# Designing a minibinder for a gluconate 2-dehydrogenase subunit 3 family protein

A phenylalanine projects from a helix at the binding site of this target, a gluconate 2-dehydrogenase subunit 3 family protein from Bacteroidota. All structures and outcomes here are a structural model's predictions, plausible but untested.

Target sequence: MNRREAIRNIIVFTGGVTFLPAYAGSEGRASVALNNINISAQQEKLLAIIAATLIPKTDTPGADETGAHLFVLKMVDDCYEKADQDKFVGGLDQLEQAAQKRFGKSMLKCSVADRQKLLQEVENKDGFAPEVYAFYQIMKQRTIQGYMTSRYVLDNIKHYTIIPAVKYDGYHRIEN

Starting binder, 80 residues: GFDLQELMLDLLRPKKPAEEAEKIIEELIDEDPEIAYMALQIIYDIAQDPKGISEKARARAKKMESLLERALKKVEEKNQ

The two are predicted to dock like this:
Amino acid sequence: MNRREAIRNIIVFTGGVTFLPAYAGSEGRASVALNNINISAQQEKLLAIIAATLIPKTDTPGADETGAHLFVLKMVDDCYEKADQDKFVGGLDQLEQAAQKRFGKSMLKCSVADRQKLLQEVENKDGFAPEVYAFYQIMKQRTIQGYMTSRYVLDNIKHYTIIPAVKYDGYHRIEN
Amino acid sequence: GFDLQELMLDLLRPKKPAEEAEKIIEELIDEDPEIAYMALQIIYDIAQDPKGISEKARARAKKMESLLERALKKVEEKNQ
């Protein structure tokens, strides 16, 4: 039994059966089911692009490719009060409106440089509505956390990952 | 496969009983204390954020403090 199967069996056995099997093949590929907030397809794409601007693709995947923006959505949907959910969604919309005002186009159409400039201006609190700052604080922190707990990071940073940890010179603890 | 993010969400979600997720994270402390410690540390950090989660989810996260301490101790034992 390889390490991936052992970990999966432990999680399934100890109480995650319906939860874990439902997610076995959905690593960062599909929109998530949300119970409390309404997110359009365009809003989801905006969140993906913001995540990719915060943690861009290099020789490793960007935060959009690891699904960090989907982790953010699940956190906001399941674990935040209505007022903060509303600020998150409203702040995203106001940031998109600000991009259209400043650059004449949606964030979806902006260059990487323009998106980076926009987020830096938000970081510096440079002329945005208060809901934009509330959105950005949640988005930034939860994107980082979603990235750090993604399947890619677990599989590659620990090197004992569900697949290769068994193959790493026999032991994981030497490298990194 | 294993989905650490969904385990962490189940530890926090006010709408779901925590007991099953708590058993899973307790077993993960024994099986892979570094991953368990990282997950519990992130939950703790989320609970401390000034713009943090709801009061109900925060109360769930605060119950994890003893598990975080156990995970850290287990990691330290492995590093001796």

The binder's helix 1 lies against that residue, target Phe71, while helix 3 and the following loop reach target Gln145 and Cys79. Each variant is compared with the parent sequence, the best design up to that point. Residues belong to the binder unless marked as the target's.

## Gln5Tyr, Asp10Leu and Lys15Asp

This variant ranks far lower, and the model cannot place it reliably. In the parent sequence, Gln5 in helix 1 rests against target Phe71 and Thr149 and hydrogen-bonds to the backbone of target Gly146. Asp10 and Lys15 make little or no contact, so Gln5 is the likeliest loss.

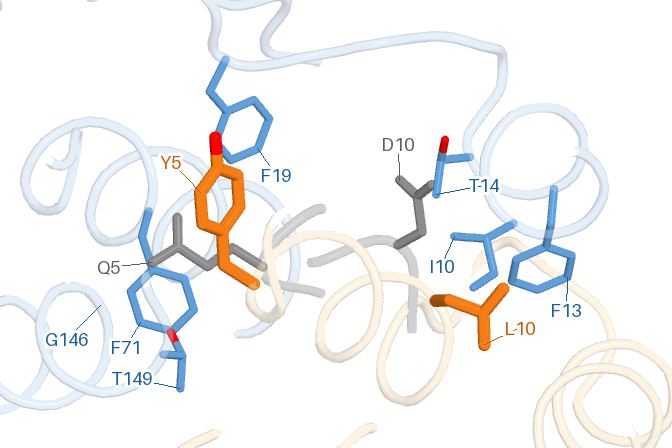
Gln5Tyr and Asp10Leu near target Phe71, Gly146 and Thr149, with old side chains gray, new ones orange and target residues blue. The close-ups each come from a single predicted structure, whose polar contacts are dashed; some don't hold up in repeat predictions, and the text doesn't count them.

## Gln5Phe, Glu20Gln and Ile24Met

These changes come out behind in the prediction. Phe5 still meets target Phe71 but loses target Thr149, and its ring cannot supply the hydrogen bond to target Gly146. Positions 20 and 24, in helix 2, stay off the interface.

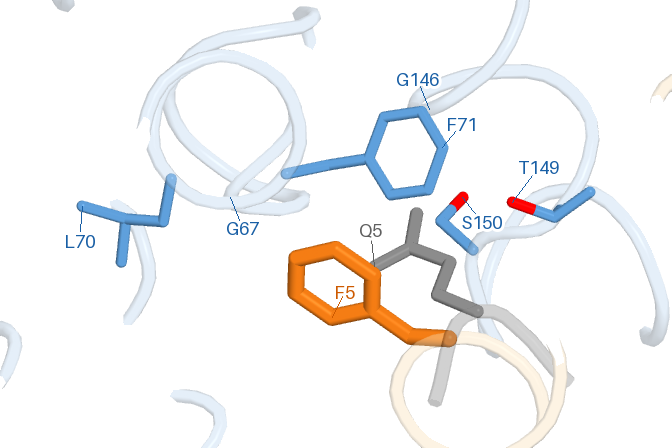
Gln5Phe with target Phe71, Gly146 and Thr149.

## Glu6Lys and Ile46Val

The pair ranks much lower. Reversing the charge at position 6 in helix 1 removes a salt bridge to target Lys74. In helix 3, the shorter Val46 keeps target Met75 but no longer reaches target Arg142 or Gln145. Either loss could be responsible.

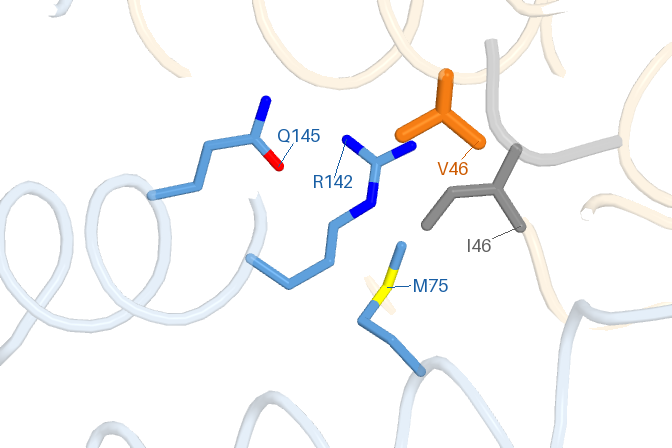
Ile46Val with target Met75, Arg142 and Gln145.

## Phe2Ile, Met38Ile and Asp45Glu

This variant comes out ahead in the prediction and becomes the parent sequence. Position 2 trades packing on target Ile11 for a backbone hydrogen bond to target Arg151. In helix 3, Ile38 settles against target Ile157, where methionine only grazed nearby hydrophobic residues, and Glu45, like the aspartate, just brushes target Gln145.

The binder shifts, gaining a salt bridge from Asp32 to target Lys158 and losing one from Asp49 to target Arg142. Better hydrophobic fit may help, but no change is tested alone.

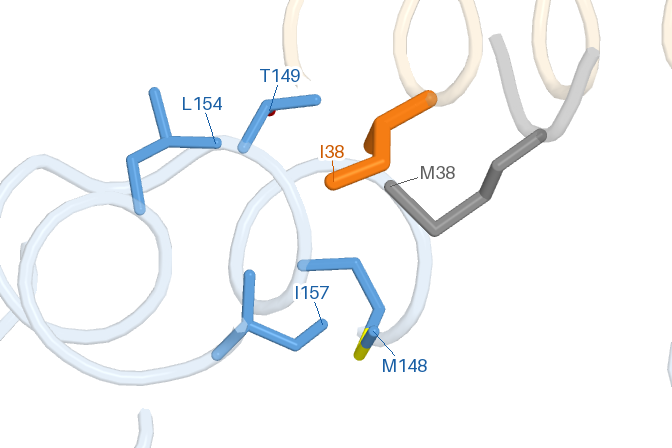
Met38Ile with target Met148, Leu154 and Ile157.

## Asp32Phe and Glu34Asn

The prediction puts this variant far behind. Loop residue 32 gives up its salt bridge to target Lys158 and lies against target Ile7, while position 34 in helix 3 moves from target Ile162 to Thr161. Leu9 also leaves target Phe71, which may weaken the central packing.

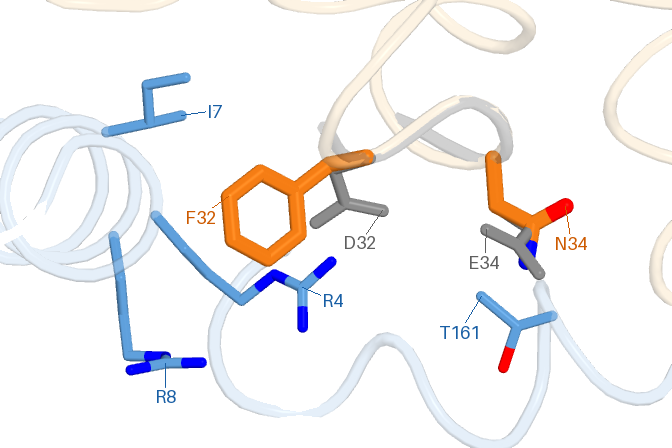
Asp32Phe and Glu34Asn near target Ile7 and Thr161, with the old binder laid onto the new pose.

## Ile46Asn and Glu76Met

The ranking is about level, and the parent sequence stays. Ile46 now only skims the target, whereas Asn46 hydrogen-bonds to target Arg142. That may offset losses elsewhere, including Pro50's backbone bond to the same arginine. Position 76 in helix 4 has no lasting contact.

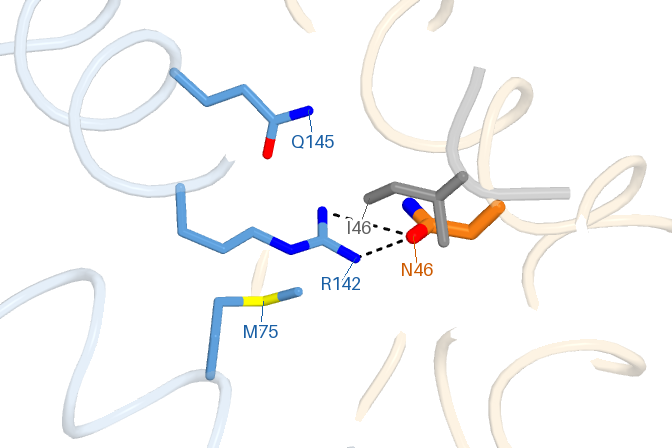
Ile46Asn with target Met75, Arg142 and Gln145.

## Ala57Trp and Leu72Asp

Together these helix 4 changes rank far lower. Trp57 touches target Cys79 as alanine does, but neighboring Pro50, Lys51 and Ser54 lose hydrogen bonds to the target, suggesting that the bulky ring displaces their loop. Asp72 loses leucine's faint contact with target Pro164 and Val166.

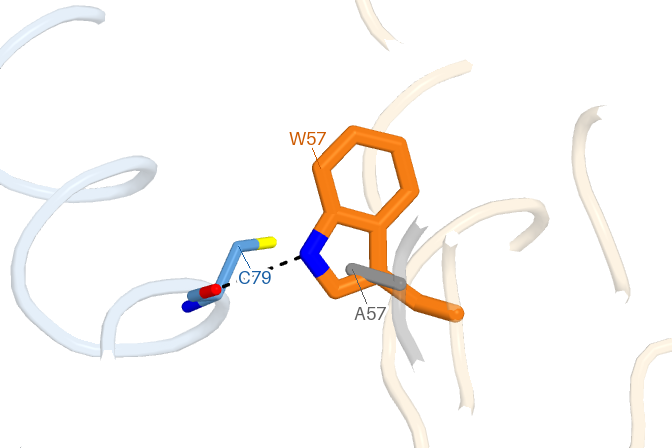
Ala57Trp with target Cys79.

## Glu34Met, Ile46Ala and Ile53Gln

This combination falls well behind in the prediction. Ile53 in the loop lies against target Tyr80 and Arg142, but polar Gln53 holds neither, and Ser54 loses its backbone pairing with target Cys79. Met34 leaves target Ile162, while Ala46 gains a backbone hydrogen bond to target Arg142. Loosening of the loop is a plausible cause.

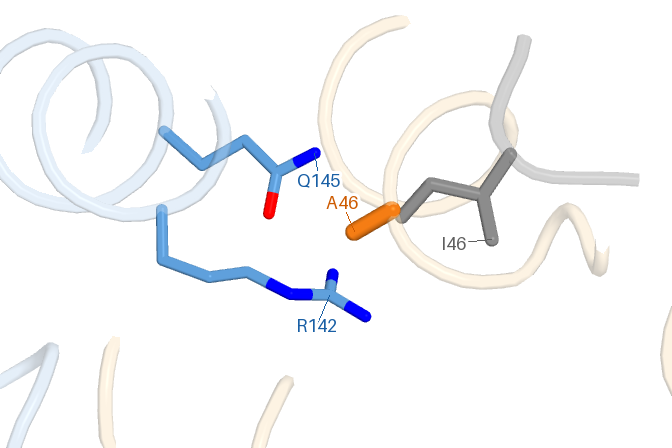
Ile46Ala with target Arg142 and Gln145, with the old binder laid onto the new pose.

## Gln41Met and Ile53Val

The variant ranks higher, and both changes enter the parent sequence. Val53 keeps target Tyr80 and exchanges target Arg142 for Cys79. As the binder shifts, Ser54 also meets target Tyr80 and Met8 reaches target Phe71, although Pro50 and Lys51 lose their backbone bonds.

Met41 in helix 3 drops glutamine's slight contact with target Tyr168. The compact valine may seat the loop better, but its effect is not isolated.

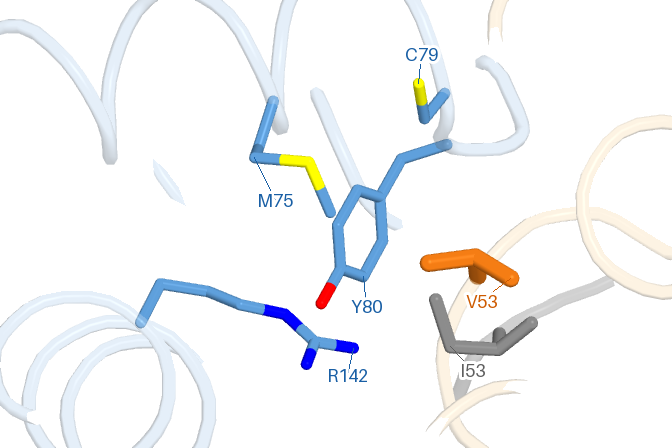
Ile53Val with target Cys79, Tyr80 and Arg142.

## Tyr44Lys and Leu72Met

A large drop in rank follows these changes. Position 44 in helix 3 has no stable target contact before or after, and Met72 adds only a glancing one with target Pro164. The contacts do not explain the result.

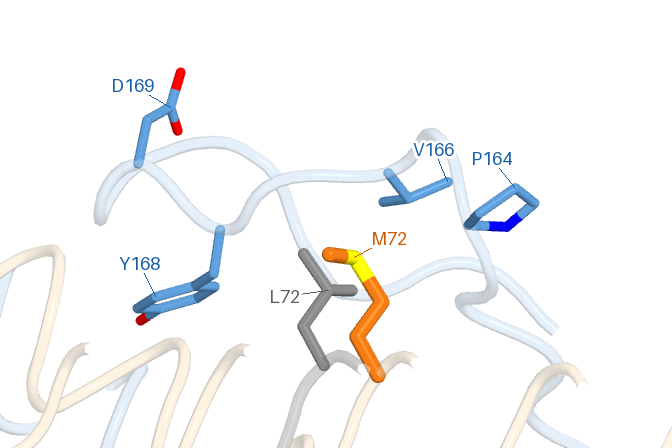
Leu72Met near target Pro164 and Val166.

## Glu6Lys, Lys51Asn and Ser66Asn

This variant comes out far behind in the prediction. Lys6 forfeits the salt bridge to target Lys74, and Ala57 slips off target Cys79. Asn51 newly grazes target Tyr80 and Gln137, while position 66 stays clear of the target.

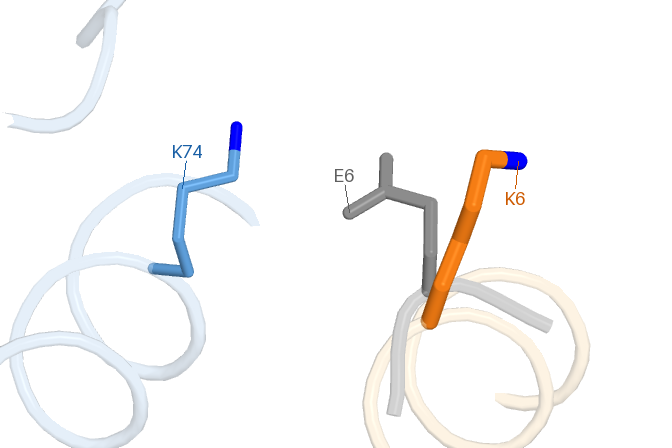
Glu6Lys with target Lys74.

## Glu6Lys and Glu55Lys

The two charge reversals rank much lower. Lys55 in helix 4 turns a slight contact with target Glu81 into a backbone hydrogen bond, but Lys6 cannot pair with target Lys74. Three variants with Glu6Lys have now fallen far behind, suggesting that the acid matters.

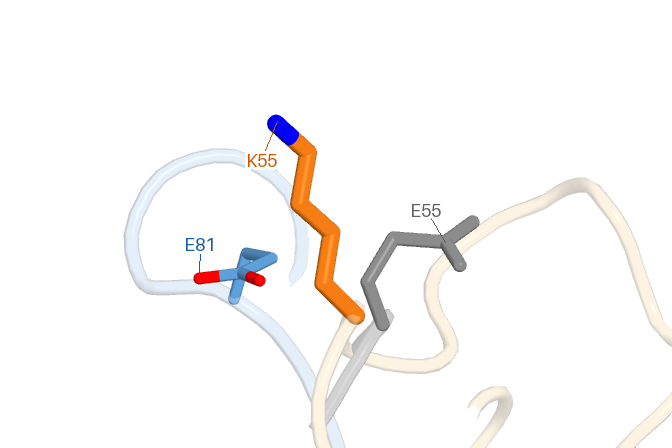
Glu55Lys with target Glu81.

## Gln5Met, Glu34Gly and Glu55Lys

These changes rank far lower and yield no dependable placement. Methionine lacks the amide that bonds Gln5 to target Gly146, and glycine may destabilize helix 3. The replaced glutamates have little or no target contact in the parent sequence.

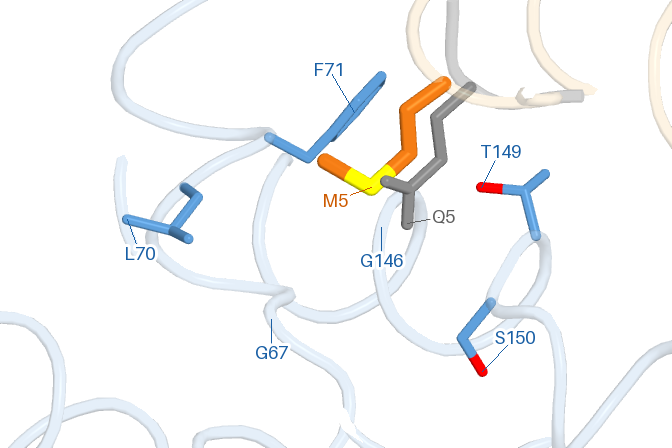
Gln5Met near target Phe71, Gly146 and Thr149, with the variant laid onto the earlier design's pose.

## Gln5Met, Asp32Glu and Glu34Gly

The prediction places this variant behind. Met5 fits against target Phe71, Gly146, Thr149 and Ser150, but the hydrogen bond is gone. Positions 32 and 34 lack lasting contacts before and after. Extra packing seems a poor substitute for the bond, though Gly34 may share the cost.

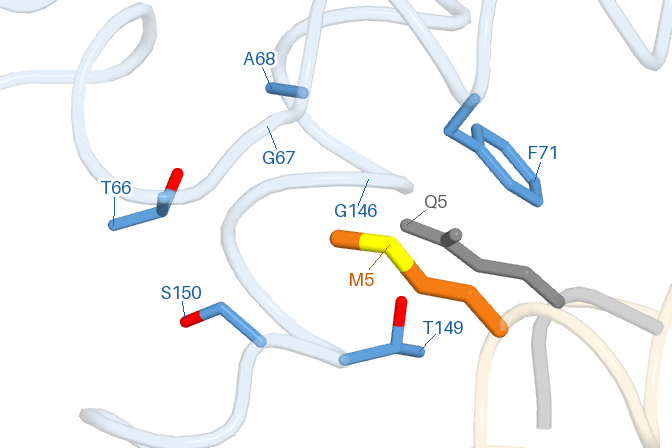
Gln5Met with target Phe71, Gly146, Thr149 and Ser150.

## Ile43Leu and Ile46Val

Although conservative, this pair ranks far lower. Position 43 in helix 3 stays off the target, and Val46 keeps only a light touch on target Arg142, with which Asp49 regains its salt bridge. These contacts leave the size of the drop unexplained.

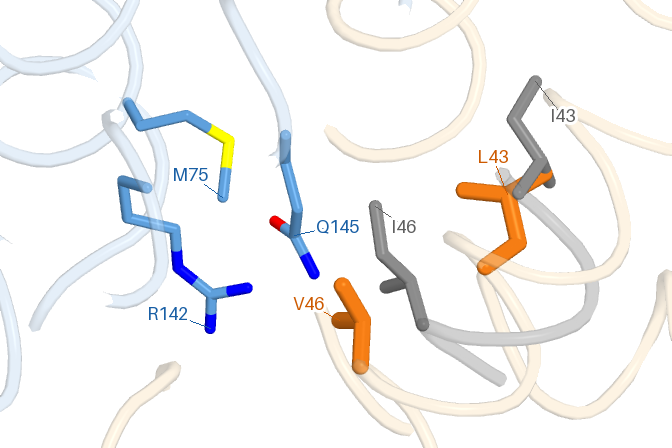
Ile43Leu and Ile46Val near target Met75, Arg142 and Gln145.

## Gln5Met and Leu40Ala

This variant ends up far behind in the prediction. Met5 contacts target Phe71, Gly146 and Ser150 without a hydrogen bond, and both it and Met8 lose target Thr149. Position 40 in helix 3 makes no target contact, though shrinking it could disturb the binder's fold.

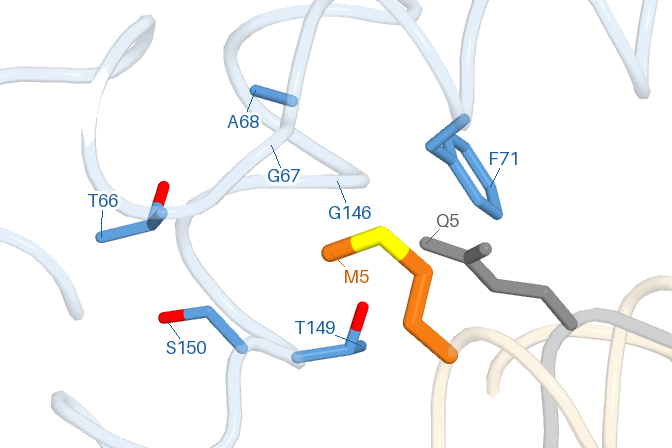
Gln5Met with target Phe71, Gly146, Thr149 and Ser150.

## Leu9Phe, Gln48Asn and Leu72Met

The ranking falls sharply. Phe9 in helix 1 meets target Phe71, Lys74 and Met75 just as leucine does, but Met8, Leu12 and Val53 lose packing, and Arg13 approaches the like-charged target Lys74. The larger ring may push the helix out of position. Positions 48 and 72 stay off the interface.

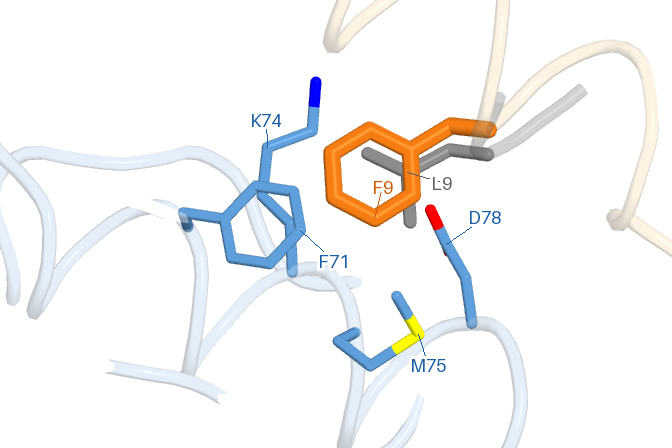
Leu9Phe with target Phe71, Lys74 and Met75.

## Glu34Ser and Leu72Glu

This variant ties roughly with the parent sequence and is not carried forward. Neither original residue holds the target. Glu72 forms a salt bridge with target Lys167 and Ser34 brushes target Ile162, but these peripheral additions bring no clear predicted gain.

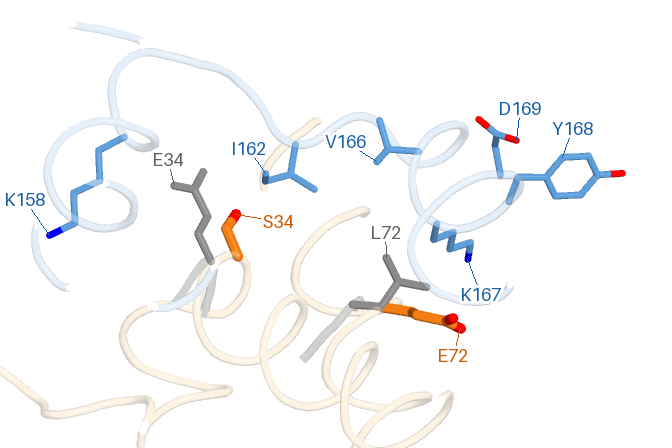
Glu34Ser and Leu72Glu with target Ile162 and Lys167.

## The resulting design

The best design carries Phe2Ile, Met38Ile, Gln41Met, Asp45Glu and Ile53Val. It ranks far higher than the starting binder, and its interface is predicted with confidence.

Final sequence: GIDLQELMLDLLRPKKPAEEAEKIIEELIDEDPEIAYIALMIIYEIAQDPKGVSEKARARAKKMESLLERALKKVEEKNQ

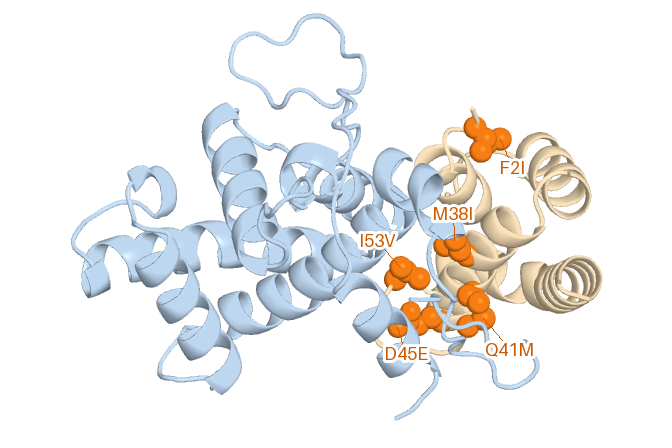
The final complex, with the target pale blue, the binder pale orange and side chains that differ from the start as orange spheres.

## What the predictions favor

Every variant combines changes, so these preferences are inferences. Helix 1 carries much of the interface. The predictions favor glutamine at position 5, bonded to the backbone of target Gly146, and glutamate at position 6, opposite target Lys74. Leu4, Met8, Leu9 and Leu12 cover target Phe71, Met75, Thr149 and Leu154 with nonaromatic hydrophobic side chains, and Arg13 pairs with target Asp78.

From helix 3, Ile35 and Ile42 rest on target Leu154 and Gln145. Around target Cys79 and Tyr80, the predictions favor compact residues: hydrophobic Val53, hydrogen-bonding Ser54 and small Ala57.

They disfavor variants with aromatics or methionine at position 5, lysine at 6, larger rings at 9 or 57, valine or alanine at 46, or glutamine at 53. An added salt bridge is not enough to raise the ranking, and even changes with little target contact can accompany a large predicted loss.